# Exploring a nanobody interface with an anti-sigma factor antagonist

The target is an anti-sigma factor antagonist from an Acidobacteriota bacterium. The site considered here spans several helices and their neighbouring loops.

Target sequence: MIVGERRIGDVTVLDLKGRLVFDEGDAVLREHINALVEGGRTHIVLNLLDVTYVDSCGIGVLVSKFVSLRRKGGDLRLVHVTPRSRRLMEITKLMDVFRIFESEAEAIASFSGEPAA

Starting nanobody: QVQLQESGGGLVQAGGSLRLSCAASGSTSSIIMMGWYRQAPGKEREFVAGILSNGGTFYADSVKGRFTISRDNDTVYLQMNSLKPEDTAVYYCAAYALSRYRRNELEEYWGQGTQVTVSS

This is the structural model for those sequences.
């Protein structure tokens, strides 16, 4: 899995490409988000458009990092959740946990008015 | 509210096995994930293994192939095989539940921890 990073003000957009699964995407994403949090960046948008597959390890990373970001006053917000990813998130009851947007612009704007972490 | 009670820790020689248990009680129907974390002296707490409400499991790289997480109702187990001195830590059970008061919130619950000591 490849992670592209874009910084738009205090919002960081992570463009994920490939498989968010055991022994590939889960470790890469965890390390990337850990580094952002360590650097004080806690407003994160995940772009899932090019994520082709997600397993339970990928979901575990999303939950773990969501909790960590919320603890720091930030959030993990999602854009372009594919039908495949949506199905897994529905059966794990995560559709009510994450804020999900249809466009990146809406996701980025959703952090406007949020207190700085 | 969710309450977590761990058990099963102890002293074991390298190469041995232990089975940890974590019983959840209270408002358990809102739990979406349970798991195990550990903290060795002088180190940060680190993820060990997790289990989702749909039964999906996942593991830290350092324990894959040696540890197995499972669930029976509201009790989660961690079977630890081929233990190494590096596995010595306090092991904490965690649960993440949907907030009944706020959308987009997870409530985080922790047990008090159970000591696992692996001697060489």
């Amino acid at each position: 899995m490849i992670v592209g990073e874009r910084r738009i003000g205090d919002v960081t957009v992570l463009d994920l490409k490939g498989r968010l699964v055991f022994d590939e995407g889960d470790a890469v994403l965890r390390e990337h988000i850990n580094a952002l949090v360590e650097g004080g960046r806690t407003h994160i948008v995940l772009n899932l458009l090019d994520v082709t597959y997600v397993d339970s390890c990928g979901i575990g990373v999303l939950v773990s990092k969501f909790v960590s970001l919320r603890r720091k006053g930030g959030d993990l917000r999602l854009v372009h959740v594919t039908p495949r990813s949506r199905r897994l998130m529905e059966i794990t009851k995560l559709m009510d946990v994450f804020r999900i947007f249809e466009s990146e612009a809406e996701a980025i704007a959703s952090f406007s008015g949020e207190p700085a972490a | 509210q969710v309450q977590l009670q761990e058990s099963g820790g102890g002293l074991v020689q390298a190469g041995g096995s232990l089975r940890l248990s974590c019983a959840a009680s209270g408002s358990t129907s809102s739990i979406i994930m349970m798991g195990w974390y550990r903290q060795a002296p002088g180190k940060e707490r680190e993820f060990v293994a997790g289990i989702l409400s749909n039964g999906g499991t996942f593991y830290a790289d350092s324990v894959k192939g040696r540890f197995t997480i499972s669930r029976d109702n509201d009790t989660v187990y961690l079977q630890m095989n081929s233990l190494k001195p590096e596995d010595t830590a306090v092991y904490y059970c965690a649960a993440y539940a949907l907030s009944r008061y706020r959308r987009n919130e997870l409530e985080e619950y922790w047990g008090q921890g159970t000591q696992v000591t692996v001697s060489s």

Every structure and binding outcome here is predicted by computation, not measured. Residues are numbered sequentially along each chain, without an antibody numbering scheme. Each mutant is compared with its parent, the best design so far. The first parent is the starting nanobody, which cannot be placed reliably on the target.

## 1. N54T, Y96V, N104W and E108D

Suppose the binder receives N54T in CDR2 and Y96V, N104W and E108D in CDR3. What happens to binding?

Predicted binding decreases, so the parent stays. The changes remove one aromatic side chain, add another and shorten an acid, but neither design has a dependable pose to explain the loss.

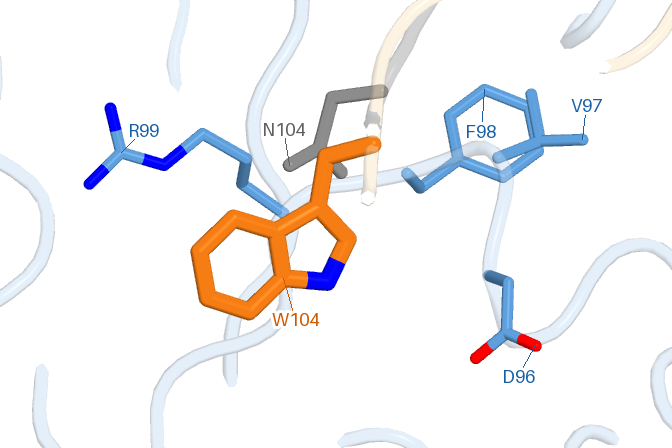
N104W near target Asp96, Val97, Phe98 and Arg99, with the old side chain gray, the new one orange and target residues blue. These views use one predicted model apiece and draw its polar contacts as dashes; the text counts only contacts that most of the models share.

## 2. I32F

Does I32F, in CDR1, reduce the binder's affinity?

Yes, it is predicted to, and the change is dropped. An aromatic ring replaces a branched hydrophobic side chain, with no trustworthy contacts for either.

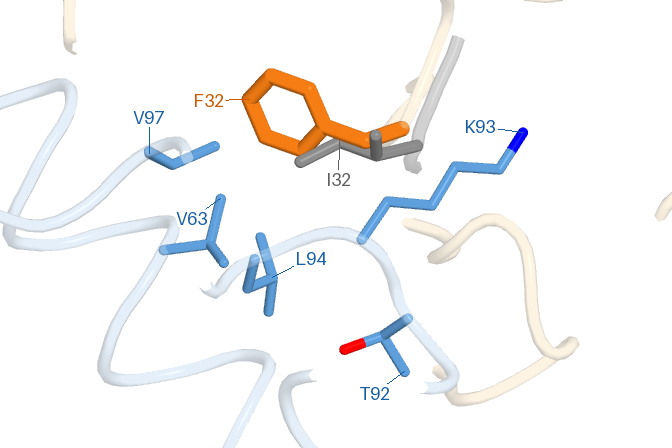
I32F near target Val63, Leu94 and Val97.

## 3. Y59V

Would a mutant with Y59V in CDR2 be preferred over the parent?

No, they are expected to bind about equally, and the parent is kept. Trading tyrosine's ring for a small valine leaves the binder's placement uncertain.

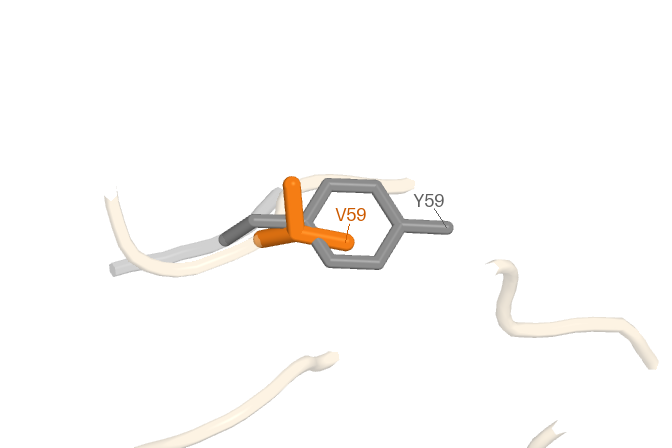
Y59V, with no target residue near enough to draw.

## 4. L52M, Y96R and N104T

Do L52M in CDR2 and Y96R and N104T in CDR3 favour binding or disfavour it?

They disfavour it in the prediction and are discarded. The set adds flexibility and a positive charge, but yields no reliable contacts to interpret.

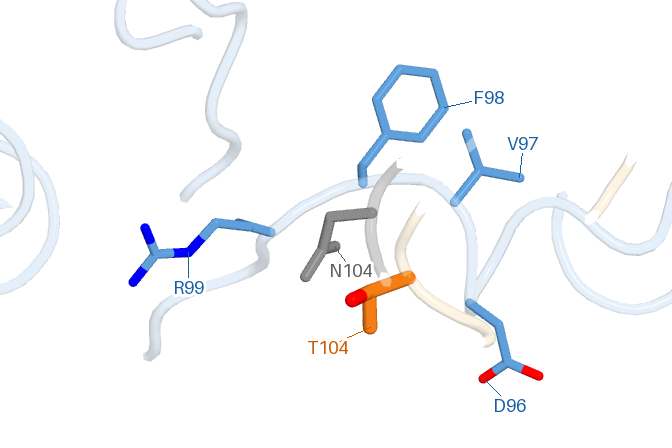
N104T beside target Asp96 through Arg99.

## 5. I32R, T57V, Y96D and R103Y

What happens when I32R, T57V, Y96D and R103Y alter all three CDRs?

Modelled binding decreases, and the parent remains. Charges move around the loops, but the pose is still unresolved, as is the cause.

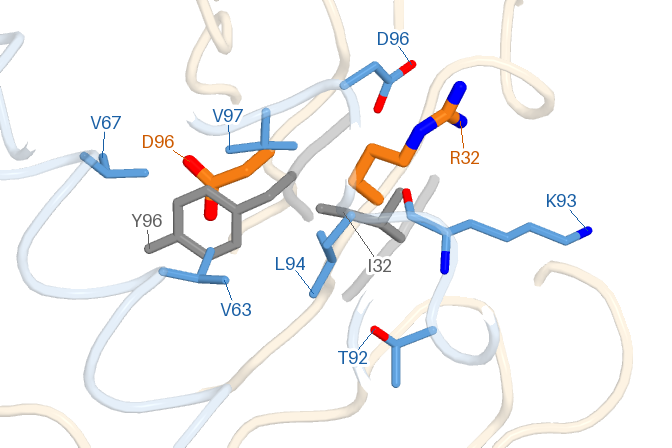
I32R and Y96D near target Val63, Val67 and Val97.

## 6. Y96D

Does Y96D alone reduce affinity?

Yes, computed affinity falls, so it is not kept. A short acid replaces an aromatic residue in CDR3, with no credible interface to show why that matters.

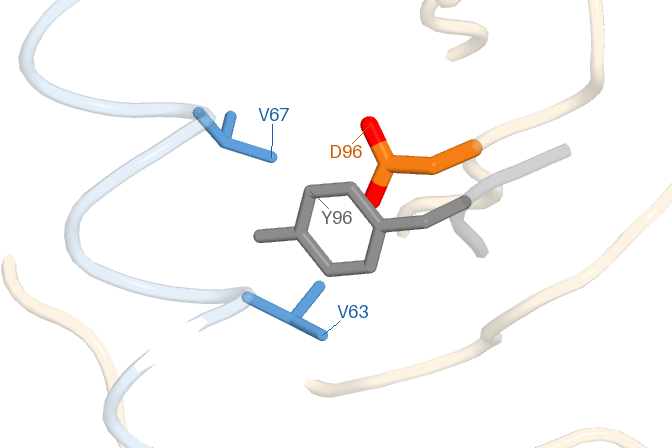
Y96D beside target Val63 and Val67.

## 7. I32R, R103G and L106I

Would a mutant carrying I32R, R103G and L106I engage the target better?

No, the parent is predicted to bind better and stays. CDR1 gains an arginine while CDR3 loses one, but neither design docks convincingly enough to suggest a reason.

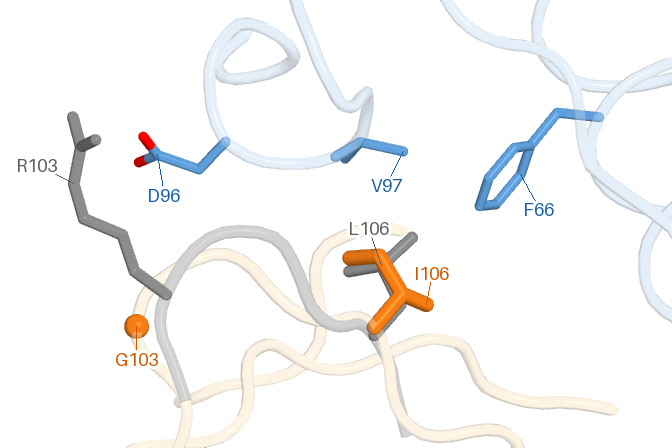
L106I and R103G near target Phe66, Asp96 and Val97, with the parent overlaid on the mutant's pose.

## 8. F58D

Does F58D, in CDR2, favour binding or disfavour it?

It favours predicted binding, and this mutant becomes the parent. With Phe58 the binder had no settled placement. Now its Asp58 forms salt bridges with target Arg30 and Lys65, hydrogen-bonds to Ser64, and rests against Arg30 and Ser64.

This single change earns the credit. A carboxylate probably suits this basic, polar patch because it offers both opposite charge and hydrogen-bond acceptors, which a phenyl ring lacks.

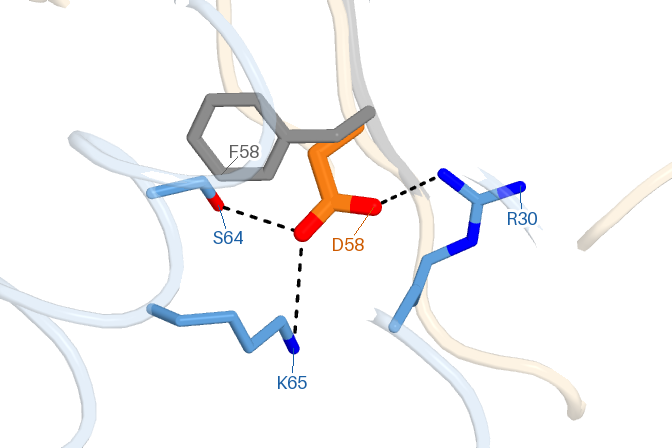
F58D near target Arg30, Ser64 and Lys65, with the parent overlaid on the mutant's pose.

## 9. G56L, D58Y and N104Y

Suppose G56L, D58Y and N104Y are introduced together. How does binding respond?

It is predicted to decrease, so the parent stays. In the parent, Gly56 grazes target Ser56 and Gly60, while Asn104 hydrogen-bonds with target Arg70 and the backbone of Asp96 and Phe98, and lies against Arg99. The mutant has no reliable pose. Losing the charge of binder Asp58 is a plausible cause, though added bulk at the other positions may contribute.

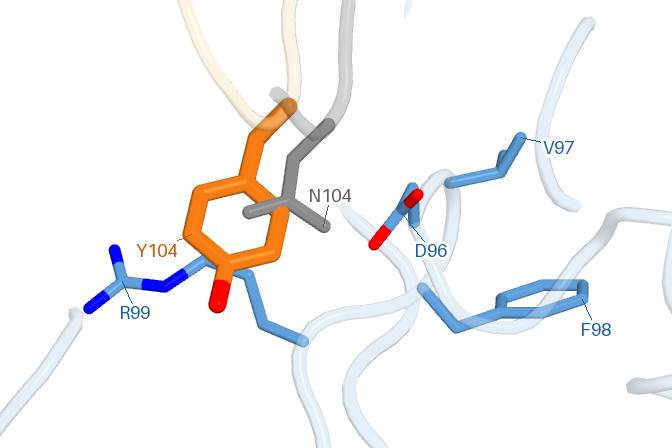
N104Y beside target Asp96 through Arg99.

## 10. G56A, D58V, Y59R and Y96W

Do G56A, D58V, Y59R and Y96W reduce affinity?

Yes, modelled affinity drops, and none is kept. The parent's Tyr96 rests on target Val67 and its Tyr59 brushes target Arg30, whereas the mutant's placement is uncertain. Valine cannot make the salt bridges of binder Asp58, and an arginine next door might repel target Arg30, but neither effect is isolated.

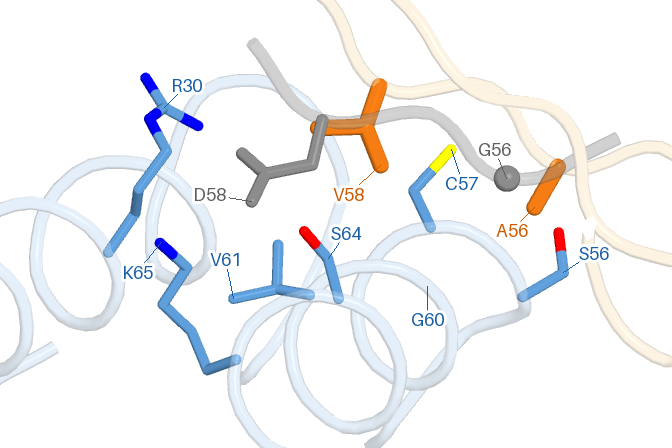
D58V and G56A near target Arg30, Gly60, Ser64 and Lys65.

## 11. L98V, N104K and L106V

Would the CDR3 mutant with L98V, N104K and L106V be preferred?

No, the parent is expected to bind better and is retained. Its Leu106 sits against target Phe66, and its Leu98 lightly touches target Lys93 and Val97. The mutant loses a dependable pose despite keeping Asp58. Shorter valines may fall short of the surface, and lysine at binder position 104 may sit poorly beside target Arg70 and Arg99.

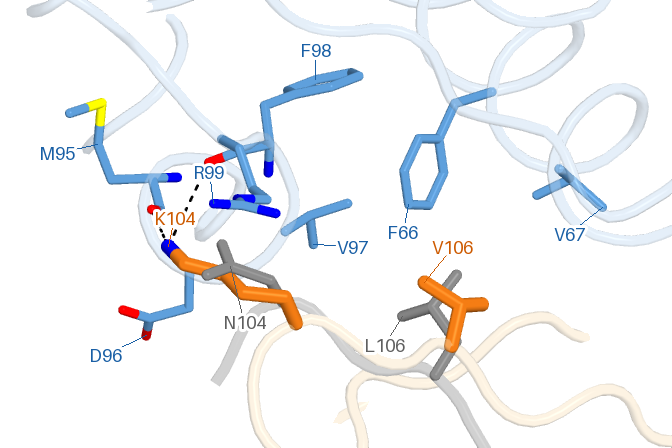
N104K and L106V near target Phe66, Asp96 and Arg99.

## 12. Y59V, N104H and E105S

Do Y59V, N104H and E105S favour binding or disfavour it?

They favour it in the model, and all three enter the parent. Binder His104 preserves the hydrogen bonds of Asn104 and adds packing against target Phe98. The backbone of binder Val59 hydrogen-bonds to target Arg30, which tyrosine only brushed. Binder Ser105 grazes target Asp96 and Val97, where glutamate made no lasting contact.

Elsewhere, binder Phe47 and Leu98 gain contacts with target Ser64 and Lys93, respectively. The histidine ring and the removal of an acid near target Asp96 may both help, but their contributions cannot be separated.

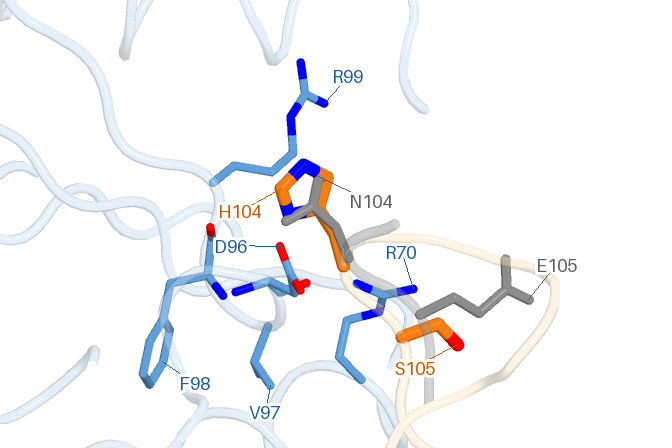
N104H and E105S near target Arg70, Asp96, Phe98 and Arg99.

## 13. E108Q

What happens to binding if E108Q is introduced in CDR3?

Predicted binding decreases, so the parent keeps Glu108. That residue forms a salt bridge with target Arg71, while the neutral glutamine only skims Val67 and Arg71. The side chains are similar in size, so leaving Arg71 without this acidic partner is the likely cost.

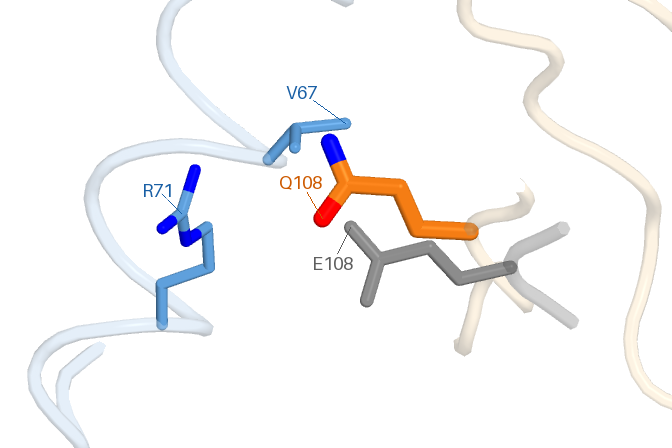
E108Q beside target Val67 and Arg71.

## 14. G56Y, T57P and D58I

Do G56Y, T57P and D58I, all in CDR2, reduce affinity?

Yes, predicted affinity falls sharply, and the parent stays. Its Gly56 and Thr57 lightly touch target Ser56 and Cys57, while its Asp58 pairs with target Arg30 and contacts Val61 and Ser64. The mutant cannot be placed with confidence. Isoleucine removes the acid, and tyrosine and proline may also distort the loop.

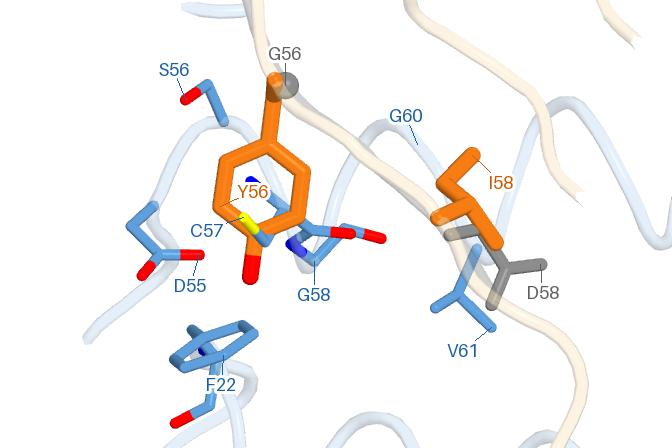
D58I and G56Y near target Phe22, Ser56, Cys57 and Val61, with the mutant overlaid on the parent's pose.

## 15. I32K, N54Q and L106M

Would a mutant with I32K, N54Q and L106M be preferred over the parent?

No, the parent is computed to bind far better and remains. Its Ile32 grazes target Val63, Leu94 and Val97, its Asn54 brushes target Ser56 and Thr92, and its Leu106 lies against target Phe66 and Val97. The mutant has no convincing pose. A charged lysine facing a hydrophobic patch could explain this, although the other changes may share responsibility.

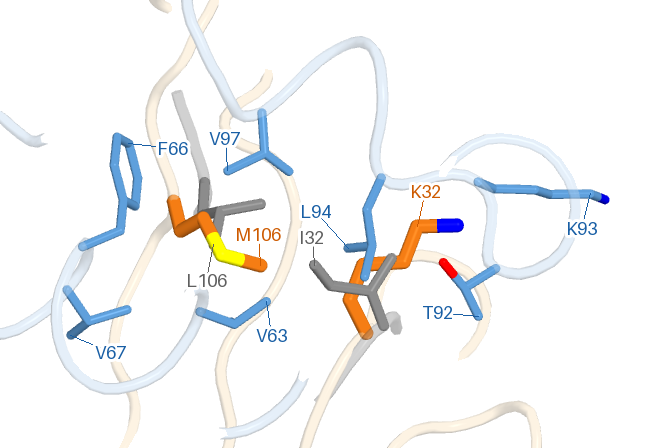
L106M and I32K near target Val63, Phe66, Leu94 and Val97.

## 16. I32F, N54S, Y96D and E108Q

Do I32F, N54S, Y96D and E108Q together favour binding or disfavour it?

They favour predicted binding, and all four are kept. Binder Phe32 nestles against target Val63, Val67 and Val97, where isoleucine made only glancing contacts, and binder Ser54 settles against target Thr92. Binder Asp96 keeps tyrosine's contact with target Val67 and adds a salt bridge to Arg71. Binder Gln108 gives up glutamate's bridge, but hydrogen-bonds to the backbone of target Val67 and leans on Arg70 and Arg71.

Binder Tyr37 and the Ala95 backbone gain hydrogen bonds to target Ser68 and Arg71, respectively. Binder Leu98 shifts from target Lys93 to Asp96, while binder His104 loses its packing with target Phe98 and its backbone pairing with target Asp96.

I32F, Y96D and E108Q each lowered predicted binding alone. The first two may need the pose that appeared with F58D, and E108Q may be acceptable once binder Asp96 takes over the salt bridge. No mutant isolates these explanations.

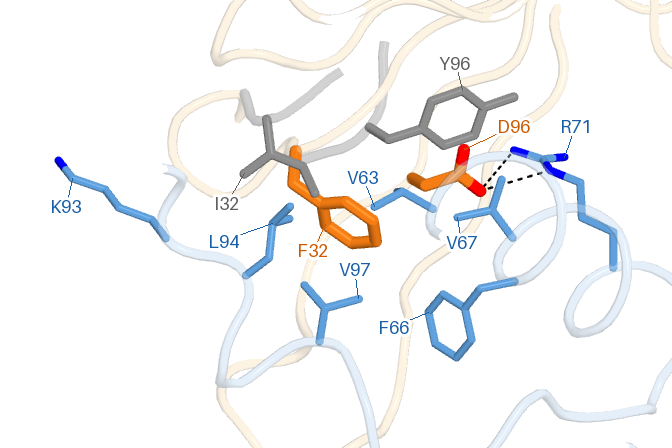
I32F and Y96D near target Val63, Val67, Arg71 and Val97.

## What the predictions favour

Mutant 16 is the best design overall, carrying I32F, N54S, F58D, Y59V, Y96D, N104H, E105S and E108Q. It is predicted to bind far better than the start, with moderate confidence in its interface.

Final nanobody: QVQLQESGGGLVQAGGSLRLSCAASGSTSSIFMMGWYRQAPGKEREFVAGILSSGGTDVADSVKGRFTISRDNDTVYLQMNSLKPEDTAVYYCAADALSRYRRHSLEQYWGQGTQVTVSS

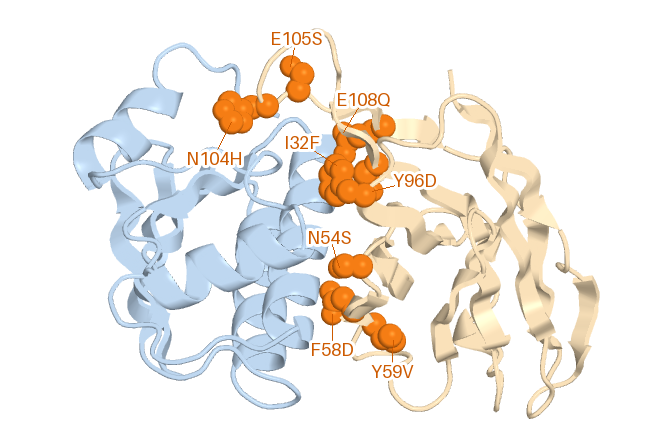
The whole final complex, with the target pale blue, the binder pale orange and side chains that differ from the start as orange spheres.

The predictions favour acids facing the target's basic residues. The clearest case is binder Asp58, which pairs with target Arg30, as does framework Asp61. Target Arg71 appears to want an acid from binder position 96 or 108, and framework Glu44 pairs with target Lys72.

They also favour hydrophobic side chains over the target's nonpolar surface. Binder Phe32 and Met33 cover target Val63 and Val67, binder Leu52 meets target Ile59, and binder Leu98 and Leu106 reach target Val97 and Phe66. Around these, binder Tyr37, His104 and Gln108 supply hydrogen bonds, though many of these contacts are untested individually.

The changes to avoid are replacing binder Asp58 with a hydrophobic or aromatic residue and leaving target Arg71 without an acid. More tentatively, since the evidence comes from combined changes, the predictions disfavour lysine at binder position 32 or 104, bulk at 56 and substitutes for Leu106.